Side-chain recognition of a Bacillota head-tail adaptor protein

The target is a head-tail adaptor protein from Bacillota, and its partner is an 81-residue helical minibinder.

Target: MAKKIYDKPIIVQKIDEDTEKWKSIYTLHANVNKTRQGEEYLSAGAIQSKNKLTFEVRYFKKIEDIELNTQLYRILFNGNIYDIHDYDDYRYEHKNVRLLGVSQ

Starting binder: SKAEQLIAAIQELIRELRAKGKEEEAEELEIVIEIIRQAPGGKINEVVREAFEDVINQLAKYLKNKEAIDLAKRLLHELSQ

Structure prediction before any mutation:
Amino acid sequence: MAKKIYDKPIIVQKIDEDTEKWKSIYTLHANVNKTRQGEEYLSAGAIQSKNKLTFEVRYFKKIEDIELNTQLYRILFNGNIYDIHDYDDYRYEHKNVRLLGVSQ
Amino acid sequence: SKAEQLIAAIQELIRELRAKGKEEEAEELEIVIEIIRQAPGGKINEVVREAFEDVINQLAKYLKNKEAIDLAKRLLHELSQ
Repeated sequence: MAKKIYDKPIIVQKIDEDTEKWKSIYTLHANVNKTRQGEEYLSAGAIQSKNKLTFEVRYFKKIEDIELNTQLYRILFNGNIYDIHDYDDYRYEHKNVRLLGVSQ
Repeated sequence: SKAEQLIAAIQELIRELRAKGKEEEAEELEIVIEIIRQAPGGKINEVVREAFEDVINQLAKYLKNKEAIDLAKRLLHELSQ
């Protein structure tokens, strides 16, 4: 079995709704992959399609808040902002969490 | 380089954090260093600079070396576009 590598540094931010400022709340290492939807848009000549990346990180208790509050969080990766469109705790096993990020 | 000076300033903060047993906090700054080393041309954009400054500000309550904190913040602004 291939071992997953969590080697890409990311920052997870949460908006402070009172001040409307983004606060850096987690610094994590992630396994980062392109999604097929992003590749399909580029193959069809849709050069302006947004990048979609899957960010997989180790589970920790506080990450669960993202599942129902994705609009309050965003990811900084490689100098770019990704909005979170999905939260997936595989089989709710609390081992790894996969976040679908869409570039701004 | 400014990026190397910034990394050195952050490493001083890491040493203080580790001396105080703040290992998780030190690891947060190790990730900041990792991102700086990977930055194209040794430059960061405003969003990244603000995120890094926010990390340092949150950790400042554990730190006495204000000179290193101030240097790191100044260098962050110098690296920002």

The site consists mostly of β-strands, presenting target P9, I11, K23 to H29, L76 and I81, with G79 in a loop. Binder helices 2 and 3 lie against it. All structures and effects come from computation, not experiment. Each mutant is compared with the template, the best design up to that point, which is initially the starting binder.

Mutant 1. On this prediction, Q11E, E34S and L59K would make binding much weaker. Of these binder positions, only E34 engages the target, resting on P9 and hydrogen-bonding to H29. The mutant cannot be placed reliably. Serine may be too short for either role, though the other changes could contribute.

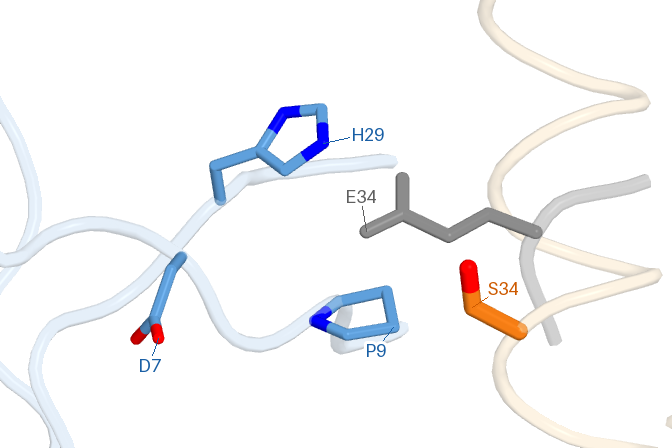
E34S near target D7, P9 and H29, with the old side chain gray, the new one orange and target residues blue. Throughout, dashed lines are the polar contacts of just the one model drawn; the discussion ignores those that don't recur across predictions.

Mutant 2. I36V and L76I presumably leave the binder on par with the template in predicted binding. Neither binder position has a lasting target contact, before or after. Elsewhere, binder I31 gains contact with target P9, and E34 settles against target H29, without evident benefit. The template stays.

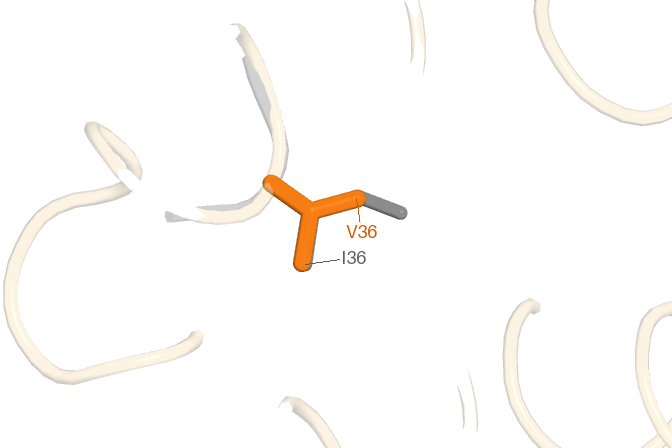
I36V, with no target residue near enough to be drawn.

Mutant 3. E23T, A39S and N45S seem to diminish predicted affinity. Binder positions 23 and 39 remain clear of the target. Loop residue N45 hydrogen-bonds to the backbone of target G79, whereas the shorter serine does not. That loss is the likeliest cause, and new contacts at binder I31 and D54 do not compensate.

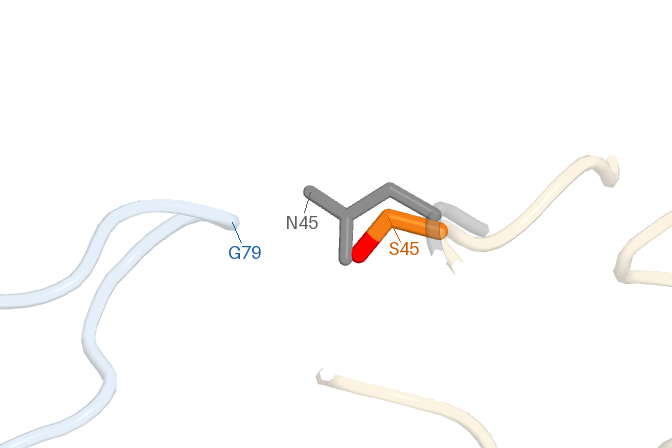
N45S beside target G79.

Mutant 4. With E34D, I35L and D54S, the modelled interaction is greatly weakened. Aspartate 34 still meets target P9 but loses the hydrogen bond to H29. Serine 54 keeps the bond to the target S24 backbone but gives up the packing and salt bridge with K23. Leucine 35 retains target P9 and I11 and adds L76, so the shortened polar side chains are the more obvious suspects.

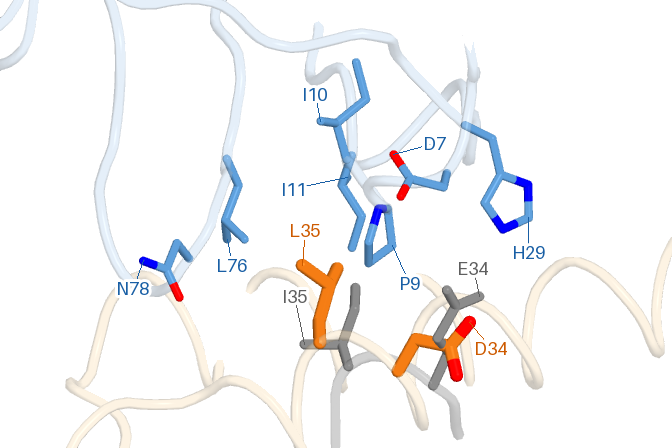
I35L and E34D near target P9, I11, H29 and L76.

Mutant 5. E25A, E28R and D54E would, on this prediction, make binding far weaker. In the template, binder E25 is off the interface, E28 grazes target T27, and D54 engages K23 and S24. No dependable arrangement emerges for the mutant. Glutamate preserves the charge at 54, so its extra length, or the charge reversal at 28, may be responsible.

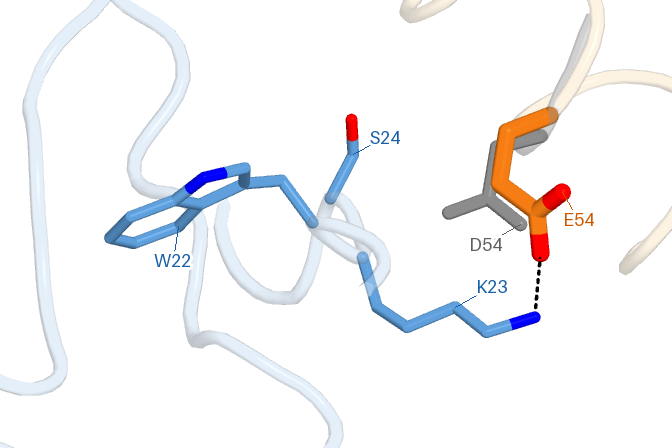
D54E beside target W22, K23 and S24.

Mutant 6. In terms of predicted binding, I31F, E34Y and Q38W make the binder far inferior to the template. These positions line one face of helix 2, with I31 against target T27, L28 and H29, and E34 and Q38 against P9. The mutant's placement is uncertain, perhaps because the aromatic rings crowd a closely fitted surface.

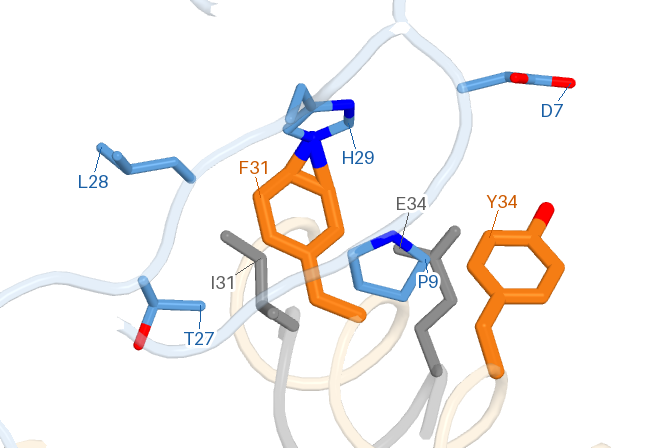
I31F and E34Y near target P9, T27, L28 and H29.

Mutant 7. E28R, I31E and Q58E seem to diminish computed affinity sharply, and no clear binding geometry is found. Glutamate 31 puts a charge where isoleucine covered target T27 to H29, which is probably costly. Glutamate 58 also lacks the amide donor with which glutamine can bond to the target S24 backbone.

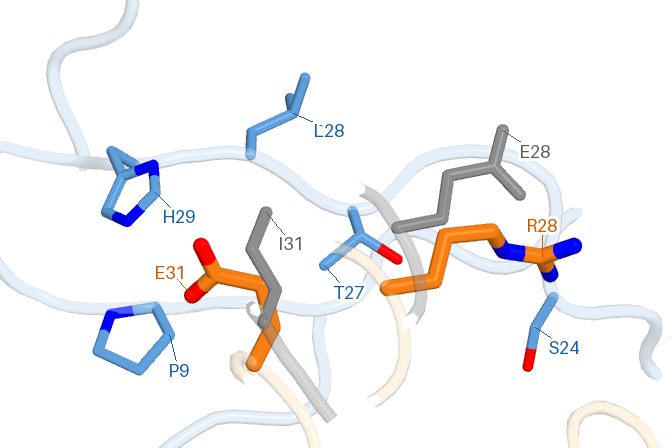
I31E and E28R near target P9, T27, L28 and H29.

Mutant 8. In the V48A and A51N mutant, the predicted interaction is greatly weakened, leaving the binder's position unresolved. On helix 3, V48 lies against target G79, and A51 makes a backbone hydrogen bond with target S24. So close an approach may leave little room for asparagine, while alanine 48 offers less packing surface.

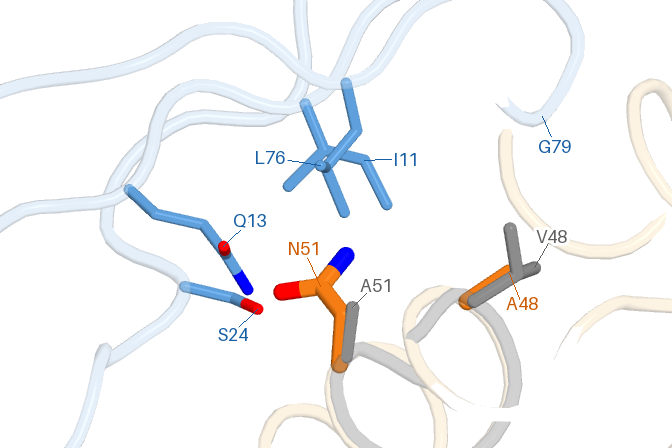
A51N and V48A, laid onto the template's pose, near target I11, Q13, S24, L76 and G79.

Mutant 9. On this prediction, I35V and A51E would make binding much weaker. Binder I35 covers the nonpolar target residues P9 and I11, and valine has less reach. Glutamate adds bulk and charge where A51 approaches the target strand. Either could explain why the mutant finds no convincing fit.

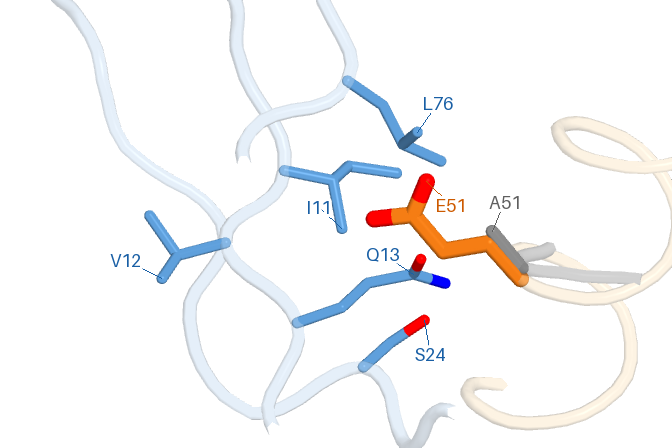
A51E, laid onto the template's pose, near target I11, Q13, S24 and L76.

Mutant 10. I31V and V55G presumably make the binder far inferior in modelled binding, and its orientation is undetermined. Valine trims the side chain spanning target T27 to H29. Binder V55 only brushes target S24, but glycine there may destabilize helix 3.

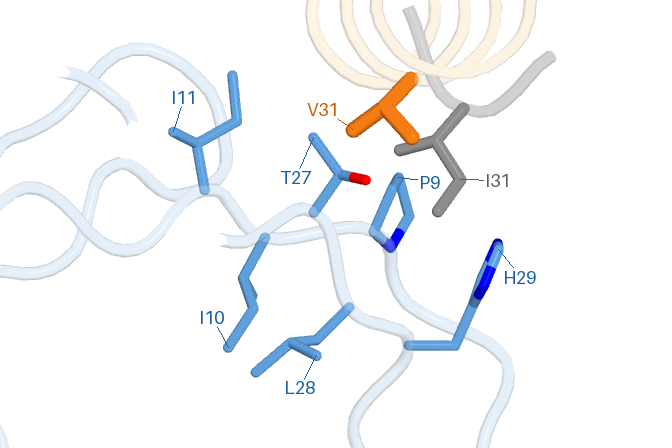
I31V near target P9, T27, L28 and H29.

Mutant 11. V48D and L71E seem to enhance predicted affinity. Aspartate 48 merely skims target L76 and G79, where valine sat against G79, and position 71 on helix 4 stays off the interface. Binder I31 and E34 gain the contacts seen in mutant 2, where they brought no advantage, so the contacts do not explain this result. Both changes enter the template.

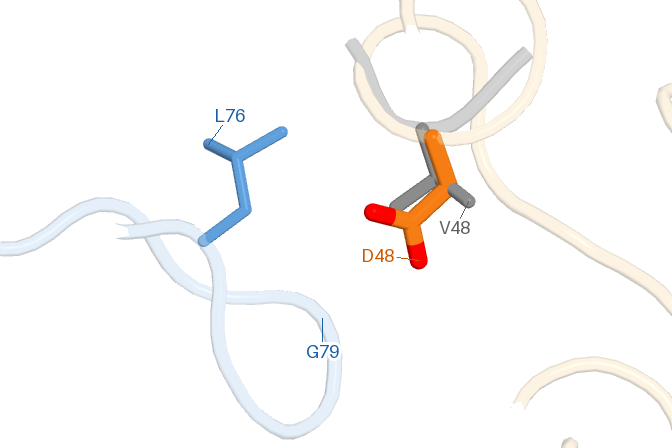
V48D beside target L76 and G79.

Mutant 12. With E34Q, I35V and D54A, the computed interaction is greatly weakened, and no trustworthy complex forms. Glutamine removes the charge beside target H29, valine reduces the cover over P9 and I11, and alanine cannot pair with K23. Their separate costs are unknown.

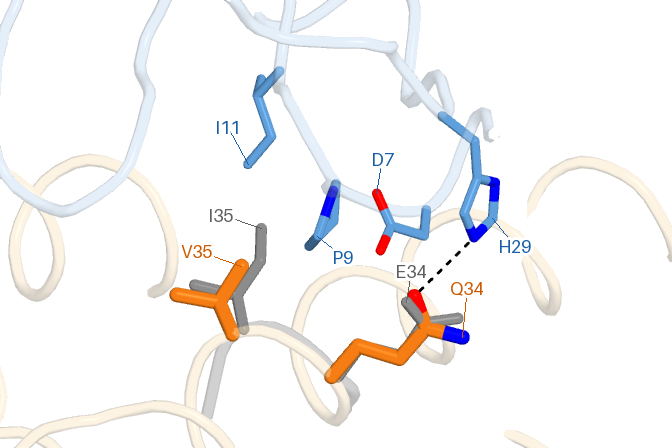
E34Q and I35V near target D7, P9, I11 and H29.

Mutant 13. On this prediction, E27S and E28Y would make binding far weaker. Serine 27 now grazes target T27, and tyrosine 28 makes a backbone hydrogen bond with it, where glutamate had only a marginal contact. These apparent gains leave the outcome unexplained.

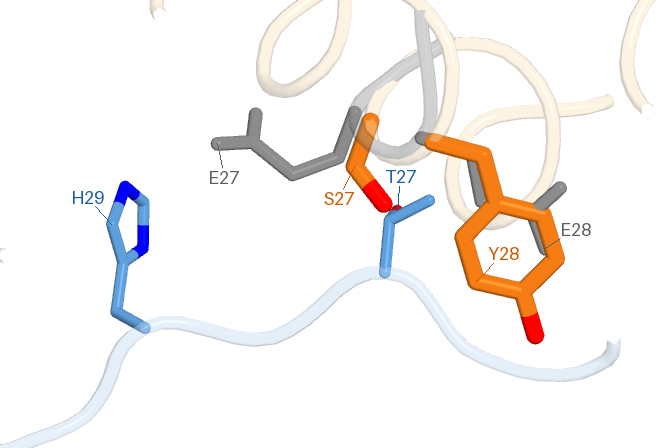
E28Y and E27S near target T27 and H29.

Mutant 14. For predicted binding, E28D, I31L and A51R leave the binder far inferior to the template, with no reliable placement. Leucine reshapes the side chain fitted to target P9 and T27 to H29, and aspartate shortens a peripheral one. Arginine 51 is the most drastic change and may obstruct the approach to target S24.

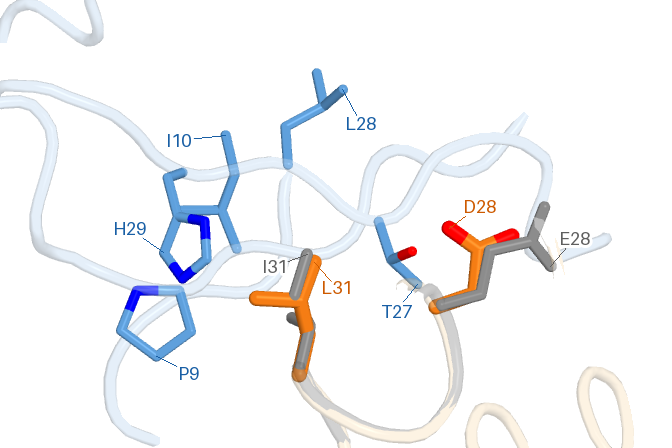
I31L and E28D, laid onto the template's pose, near target P9, T27, L28 and H29.

Mutant 15. D48Q and V55T seem to diminish modelled affinity greatly. Glutamine 48 rests against target G79, but the light contacts of position 48 with target L76 and of position 55 with T27 disappear. Binder I31 and Q38 also lose target P9, which suggests that the disturbance extends to helix 2.

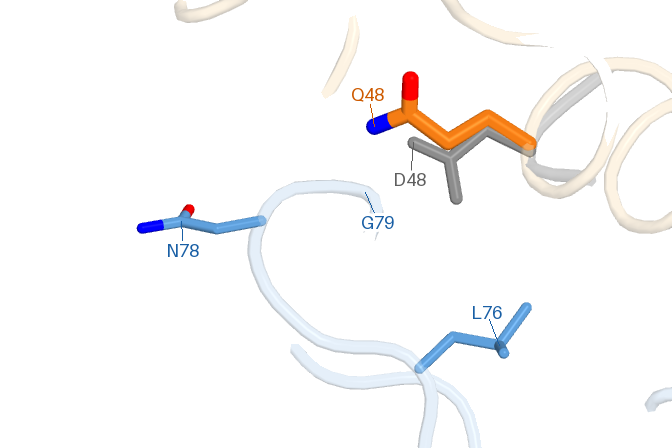
D48Q beside target L76, N78 and G79.

Mutant 16. In the I35Y, V47M and D54W mutant, the predicted interaction is greatly weakened, and docking is ambiguous. Larger side chains replace I35 over target P9 and I11, V47 over L76 and I81, and D54 beside K23. Crowding is a plausible cause.

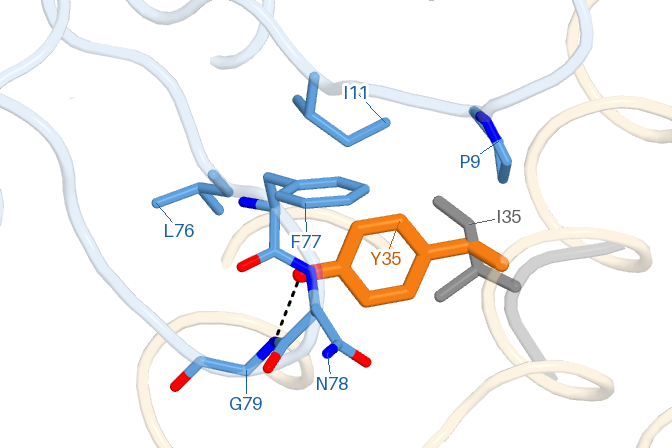
I35Y near target P9, I11 and L76.

Mutant 17. On this prediction, E27D, E34Q and D54H would make binding much weaker. Binder E27 has no stable target contact, but the other changes remove the carboxylates facing target H29 and K23. No well-defined complex results, as in mutant 12, which also alters both positions.

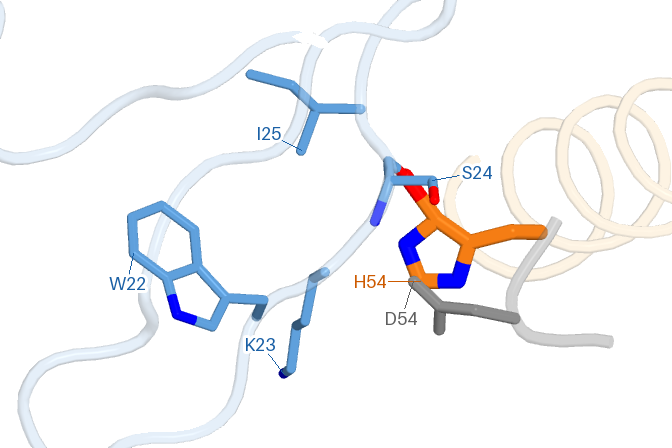
D54H beside target W22, K23, S24 and I25.

Mutant 18. In terms of predicted binding, D48V, F52L and Q58K make the binder superior to the template. The restored valine 48 sits against target L76 and G79, a suitably nonpolar match, while leucine 52 touches I11 more lightly than phenylalanine did. Position 58 moves its hydrogen bond from the backbone of target S24 to that of I25, and binder V55 settles onto T27. Binder V47 loses target L76, and D54 loses its salt bridge, so that ion pair appears dispensable. No single change can be credited, and all are kept.

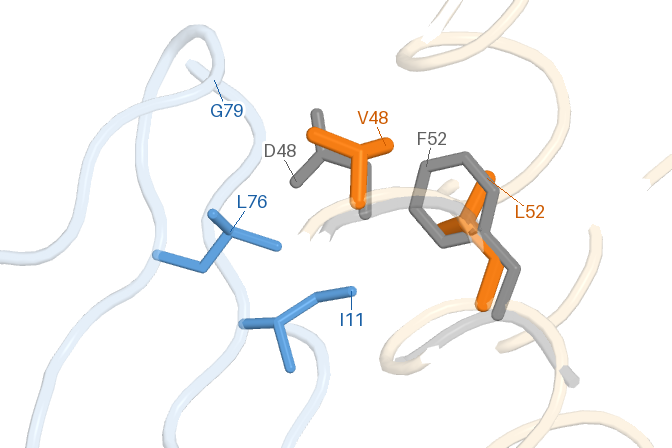
D48V and F52L near target I11, L76 and G79.

Mutant 18 is the best design overall. It differs from the start by F52L, Q58K and L71E, and is predicted to bind far better, with a confidently modelled interface.

Final binder: SKAEQLIAAIQELIRELRAKGKEEEAEELEIVIEIIRQAPGGKINEVVREALEDVINKLAKYLKNKEAIDEAKRLLHELSQ

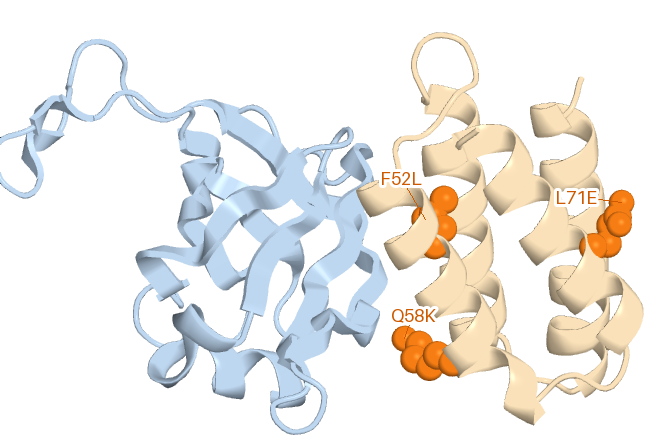
The final complex, with the target pale blue, the binder pale orange and side chains that differ from the start shown as orange spheres.

The predictions favor a close fit of moderately sized side chains against this target's strands. On helix 2, they favor isoleucines at 31 and 35 over target P9, I11 and T27 to H29, with E34 bonding to H29 and Q38 beside P9. On helix 3, they favor a small residue at 51, aspartate at 54 against target K23 and S24, and valines at 47 and 55 against I81 and T27. Position 48 accommodates valine or aspartate, and 52 phenylalanine or leucine. N45 and K58 supply donors suited to the target backbone at G79 and I25.

The predictions disfavor added bulk at 31, 34, 35 and 51, shortening the side chains at 31, 34, 35 and 45, and replacing D54. Because every mutant combines changes, these preferences are inferred from combinations and are not established for any single position.